Target, a rhodanese-like domain-containing protein from Moraxellaceae: MRSSAVIKQLAITDFPAVQQDKPELHVWDVRDSKSFAEGHIVGAVNRPIEHLDASTLAGIPQGEPVYVLCGGGTKAGRAVTILEALDPTRDYVELKGGTRGAKAAGWPIVSEA

Starting design, a 67-residue minibinder: PDYVAQLFELARRGQTETAVFWARRLYRYFERRARRRHREEAERRLAELGPAIERLERMLAEVRRRQ

The two are predicted to dock like this:
């Protein structure tokens, strides 16, 4: 395993291992607000892909990666492309498999509905 | 959903570290929810999760002693 290497994509099932020794990570769910409210991973913040702009990143300290997920399709990858265009100096990590992958792994899913 | 059952199933499959990880985060989630607007529901979840976390943490400590 390479130390300090920039990780661009991570299988969602590997995410808990990444956080074990670290402060709470920035995890963004880029699905629409209805999908998020119906069920999402604990700790995820809803940042719908249509609303991503430079101000979205203002609260994230430099050097702290942003982990990006969706339902499990292509939306998270597209969101990373948008974020890279907005601020190429930051690290963005796509969580492959998304919310559906988390459910398949048997992880708890919370809702606000 | 029966979060406690889900967490112990993860532990039974050898994923005790993952179970503790999510148990702690579920607890924090419901703590915040109790302060805001779904107090009664959140307090029921906390009452379930507290004992489960204690048990899961003892299981994890045992797993780590074997490593």
């Amino acid at each position: 395993m390479r130390s300090s290497a920039v990780i661009k994509q991570l299988a969602i099932t590997d995410f808990p291992a990444v956080q074990q020794d670290k402060p709470e990570l920035h995890v963004w769910d880029v699905r629409d607000s209805k999908s998020f409210a119906e069920g999402h991973i604990v700790g995820a913040v809803n940042r719908p892909i249509e609303h991503l702009d430079a101000s979205t990143l203002a609260g994230i300290p430099q050097g702290e990666p942003v982990y990006v997920l969706c339902g499990g399709g292509t939306k998270a990858g597209r969101a990373v492309t948008i974020l890279e265009a907005l601020d190429p100096t930051r690290d963005y990590v796509e969580l492959k498999g998304g919310t559906r992958g988390a459910k398949a792994a048997g992880w708890p899913i919370v809702s606000e509905a | 959903p029966d979060y406690v059952a889900q967490l112990f199933e993860l532990a039974r499959r050898g994923q005790t570290e993952t179970a503790v990880f999510w148990a702690r985060r579920l607890y924090r989630y419901f703590e915040r929810r109790a302060r805001r607007r779904h107090r009664e529901e959140a307090e029921r979840r906390l009452a379930e999760l507290g004992p489960a976390i204690e048990r899961l943490e003892r299981m994890l400590a045992e797993v780590r002693r074997r490593q």

The site is a largely nonpolar patch formed by the target's P16, Q19, I41, V42 and the stretch from A105 to E112. The binder meets it with Y3, L10 and R13 on helix 1, and T18, F21, W22, R25, L26 and Y29 on helix 2. All structures and outcomes here are model predictions, untested in the lab.

## L10M+R25Q

This mutant is predicted to destabilize the complex relative to the starting design. On helix 1, L10 rests against the target's W107, whereas methionine only grazes that ring and G106. On helix 2, glutamine keeps arginine's contact with the target's V42. Looser packing at position 10 is a plausible cause, though the pair cannot establish it.

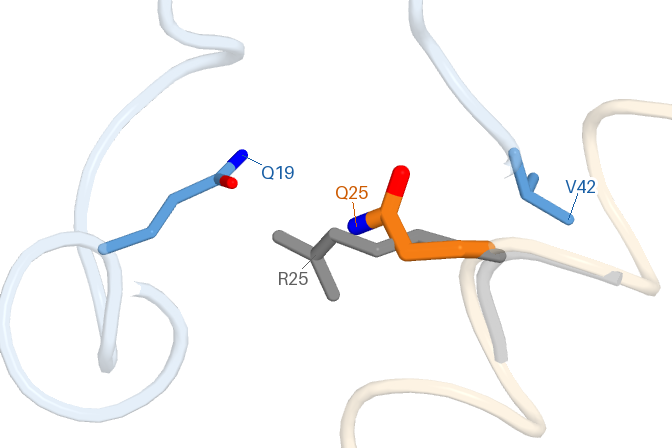
R25Q near the target's Q19 and V42, with the old side chain gray, the new one orange and target residues blue. Dashes in these pictures mark polar contacts in a single prediction; the description keeps to bonds found in a majority of the models.

## W22V+R25W

Predicted affinity is lower than for the starting design. Valine keeps W22's contacts with the target's W107 and P108 but cannot reach I41 or V42. The new W25 covers those and extends to the target's F15, L25, V27 and G43, while the binder's Y3 loses its backbone hydrogen bond to I109. Broader coverage from position 25 apparently does not repay these losses.

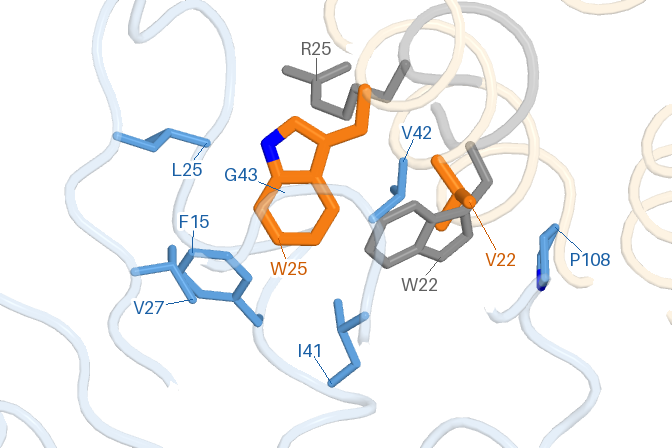
W22V+R25W with the target's F15, L25, V27, I41, V42, G43 and P108.

## Y3H+E17K

Here too, predicted affinity falls. Histidine preserves Y3's hydrogen bond to the target's I109 backbone and its contact with P108, but the smaller, more polar ring no longer packs against I109. Neither residue at binder position 17 touches the target steadily, although the charge reversal could still matter.

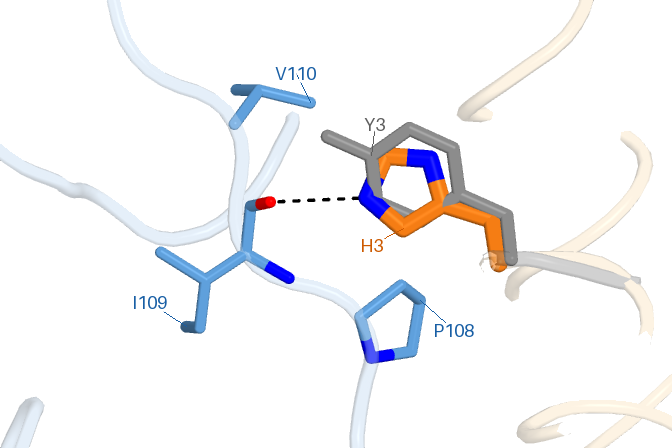
Y3H beside the target's P108, I109 and V110.

## R25Q

Alone, R25Q is predicted to stabilize the complex, and it becomes the best design so far. Contacts offer little explanation: both side chains lie against the target's V42, and the binder's T18 actually loses W107. A shorter, neutral residue may be easier to bury beside valine. The result also implicates L10M in the earlier pair's decline.

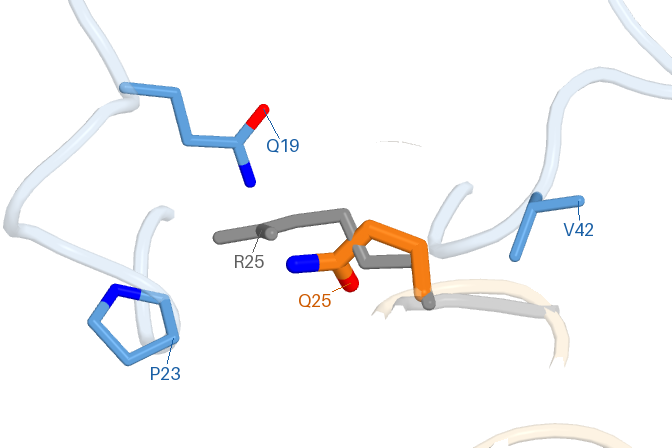
R25Q with the target's Q19, P23 and V42.

## L10Y+E17A

Against the R25Q design, predicted affinity is much lower. Tyrosine trades leucine's packing on the target's W107 for hydrogen bonds to that residue and the A105 backbone, plus contact with G106. Alanine removes the hydrogen bond from the binder's E17 to the target's Q20. Either change could contribute.

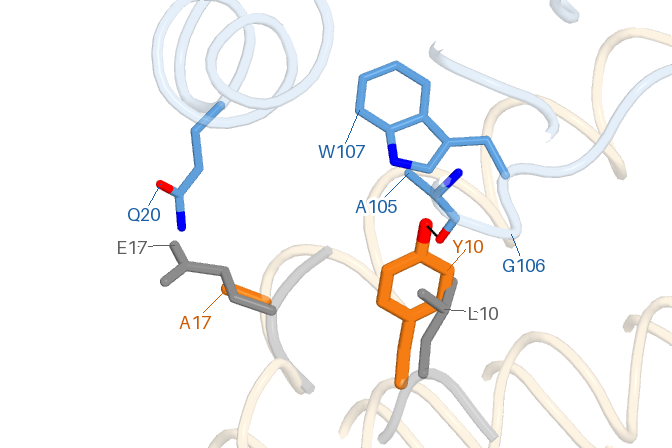
L10Y+E17A with the target's Q20, A105, G106 and W107.

## L10Y+Q15M

The pair is predicted to destabilize the complex. Y10 again bonds to the target's A105 backbone and gives up packing on W107, this time lying against P16. M15, in a binder loop, newly reaches the target's P16 and Q20, and the binder's T18 gains hydrogen bonds nearby. However, W22 loses the target's I41, suggesting that gains at the edge come at the center's expense.

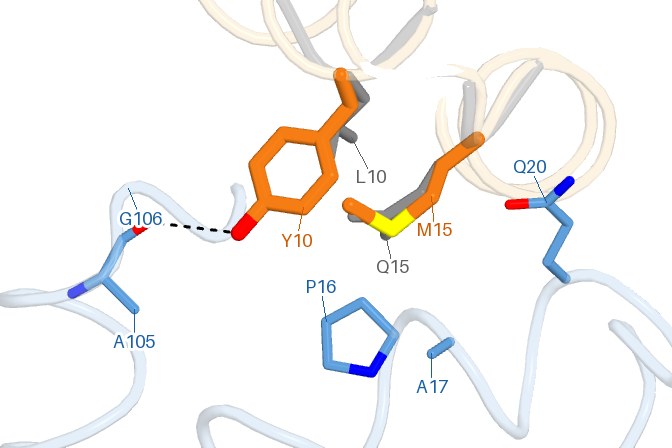
L10Y+Q15M, with the old binder laid onto the new pose, near the target's P16, A17, Q20, A105 and G106.

## Y3F+Q25Y

This mutant is predicted to destabilize the complex severely. Y3F removes the hydroxyl from a residue bonded to the target's I109 backbone, and Q25Y puts a large ring where glutamine met V42. No reliable binding arrangement emerges, so contacts cannot tell us why.

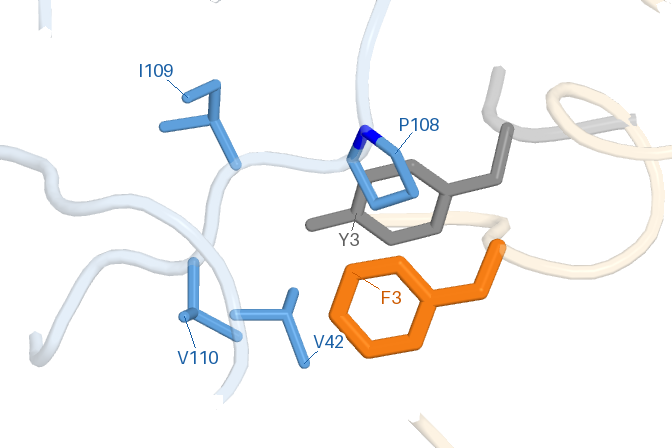
Y3F with the target's V42, P108, I109 and V110.

## E17A+F21L

Predicted affinity rises, and both replacements join R25Q in the best design so far. Alanine gives up the hydrogen bond to the target's Q20, while leucine retains phenylalanine's contacts with P16 and Q19. Elsewhere, the binder's Y3, T18 and W22 gain contacts with the target's V110, W107 and F15, respectively. Smaller side chains may let helix 2 settle better, but neither replacement can be credited separately.

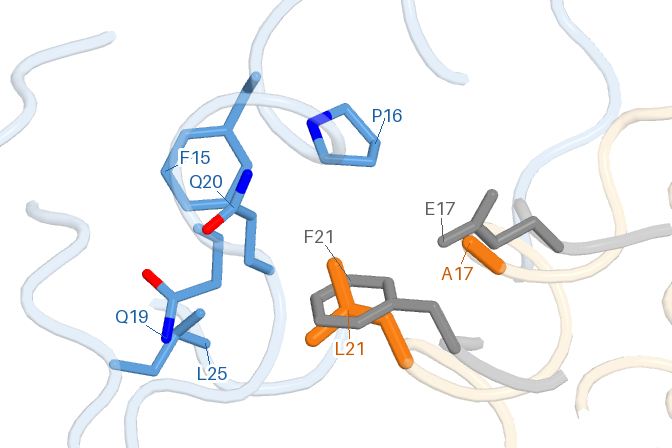
E17A+F21L with the target's F15, P16, Q19, Q20 and L25.

## T16V+H38G

These replacements are predicted to stabilize the complex further and are carried forward. Neither position, 16 on helix 2 or 38 in a loop, contacts the target steadily before or after. The interface does not explain the gain, which might come from the binder's own fold, since glycine can ease a tight turn.

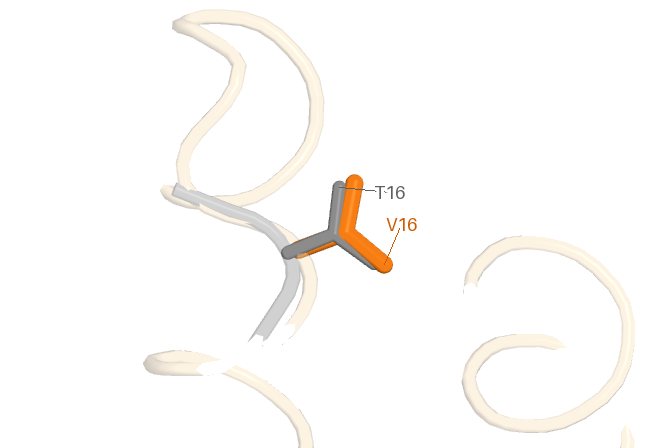
T16V, with no target residue close enough to be drawn.

## L26V+Y29F

Predicted affinity drops sharply from the best design so far. Both helix 2 positions lose the target's V42, though V26 still touches P108 and F29 lies against V110 and E112. Without tyrosine's hydroxyl, the hydrogen bonds to the target's S111 backbone and E112 disappear. The binder's L10 and T18 also lose W107, so the loosening seems to spread.

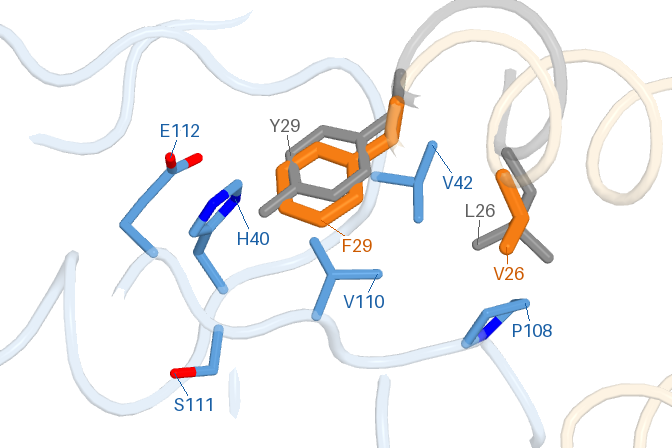
L26V+Y29F with the target's H40, V42, P108, V110, S111 and E112.

## Y3F

Predicted affinity is essentially unchanged, and Y3 stays. Phenylalanine cannot hydrogen-bond to the target's I109 backbone, but it packs against that residue as well as P108 and V110. The ring appears to matter more than the hydroxyl, which casts suspicion on Q25Y in the earlier pair.

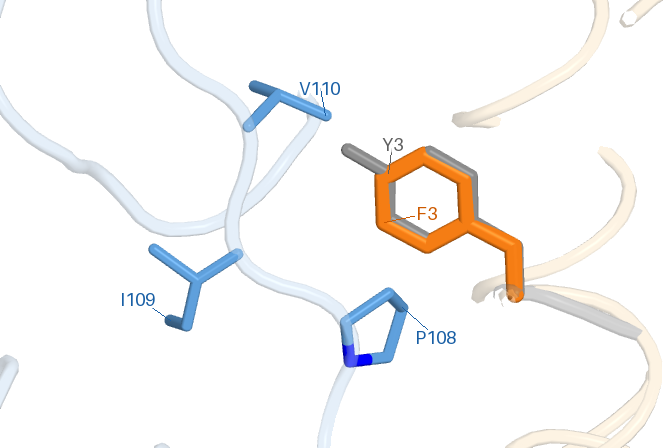
Y3F against the target's P108, I109 and V110.

## Y3F+Q25I

Together these are predicted to destabilize the complex greatly. F3 packs as it did alone, pointing to Q25I or the combination. Isoleucine touches the target's L25 and V42 just as glutamine does, but the binder's T18 loses W107 and Y29 loses its bond to S111. The branched side chain may sit awkwardly and shift helix 2.

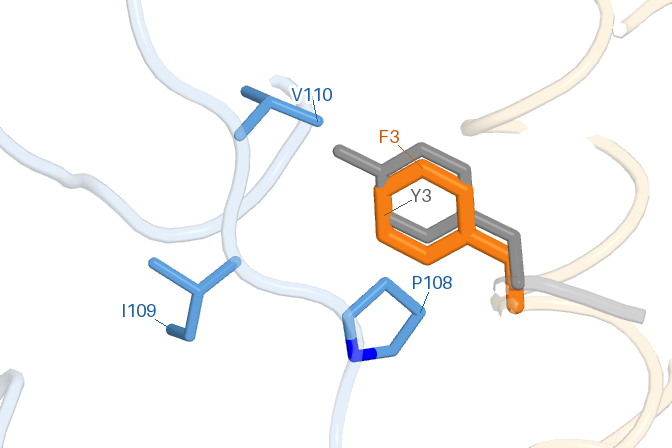
Y3F, from the Y3F+Q25I mutant, with the target's P108, I109 and V110.

## Q6M+R64F

Predicted affinity is far lower. On helix 1, methionine packs against the target's P108, which glutamine only brushed. On helix 3, phenylalanine removes R64's salt bridge with the target's D21 and finds no steady partner. The lost charge pairing is the likelier cause, although Q6M may contribute.

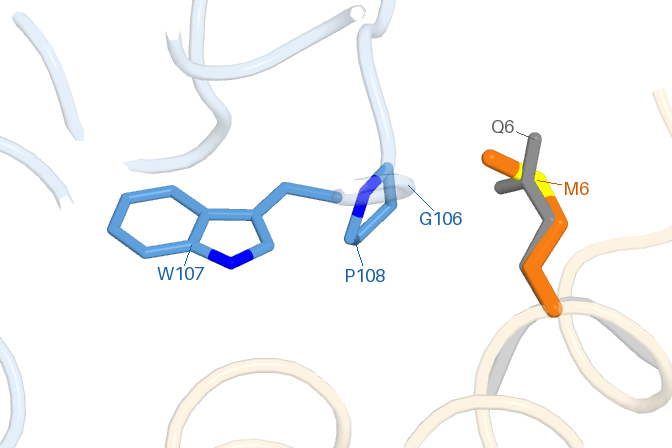
Q6M near the target's G106, W107 and P108.

## Y3Q+L10A

This mutant is predicted to destabilize the complex substantially. Glutamine keeps the hydrogen bond to the target's I109 backbone but loses packing on P108 and V110, and alanine is too short to reach W107. The binder's W22 also loses the target's F15 and I41. Helix 1 seems to need nonpolar bulk that the surviving bond cannot replace.

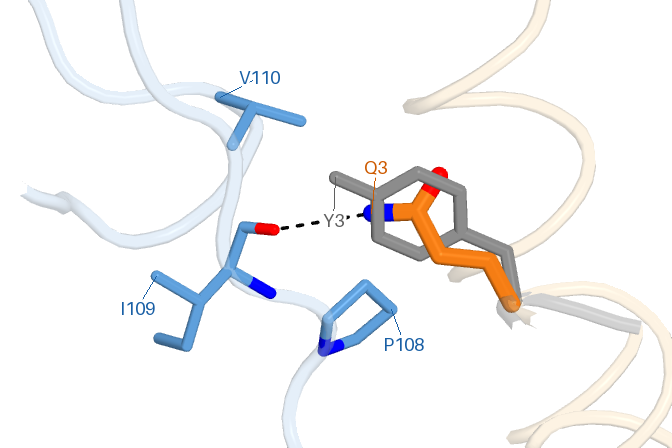
Y3Q, from the Y3Q+L10A mutant, with the target's P108, I109 and V110.

## L10Y

By itself, L10Y lowers predicted affinity. Tyrosine bonds to the target's A105 backbone and touches G106, but abandons W107. The binder's T18, L21 and W22 lose the target's W107, P16 and F15, respectively. Since methionine, alanine and tyrosine all give up firm packing on W107, leucine's shape seems especially suited to that ring.

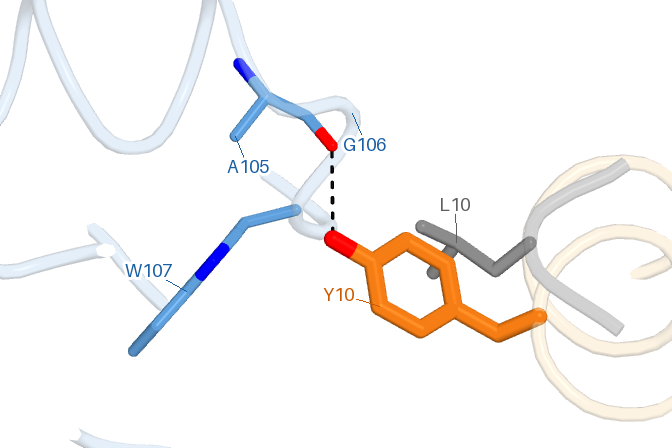
L10Y with the target's A105, G106 and W107.

## Y3H+R64Y

Predicted affinity falls steeply. Histidine holds on to the target's P108 and I109 backbone but loses V110. Tyrosine at binder position 64 forfeits the salt bridge to the target's D21 and only skims Q20. Both changes echo earlier losses, and their shares cannot be separated.

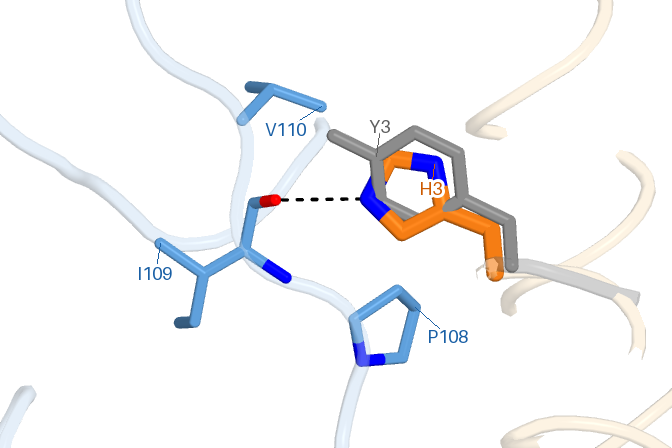
Y3H, from the Y3H+R64Y mutant, with the target's P108, I109 and V110.

## What the target wants

The best design overall carries T16V+E17A+F21L+R25Q+H38G, with a confidently modelled interface and much higher predicted affinity than the start.

Final design: PDYVAQLFELARRGQVATAVLWARQLYRYFERRARRRGREEAERRLAELGPAIERLERMLAEVRRRQ

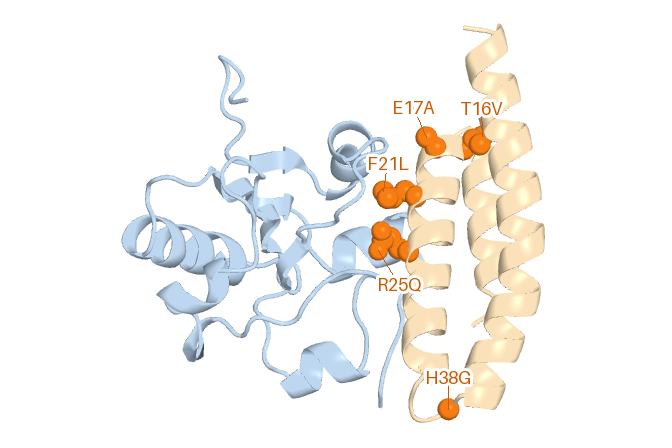
The final complex, with the target pale blue, the binder pale orange and side chains that differ from the start as orange spheres.

The predictions favor a nonpolar center built on the binder's W22, which spans the target's F15, I41, V42, W107 and P108. Around it, the binder does best with tyrosine or phenylalanine at 3 against P108 and V110, leucine at 10 against W107, and leucine at 26 against V42 and P108. The binder's T18 and L21 cover the target's P16, and neutral glutamine suits position 25 beside V42.

At the rim, the predictions favor keeping the binder's Y29 for hydrogen bonds to S111 and E112, and R64 for the salt bridge to D21, while R28 bonds to the target's P23 backbone. They argue against smaller polar residues at 3, trading leucine's packing at 10 for hydrogen bonds, shrinking 22 or 26, and putting aromatic or branched nonpolar residues at 25. Much of this evidence comes from paired replacements, so the clearest single-position preferences are an aromatic ring at 3, leucine at 10 and glutamine at 25.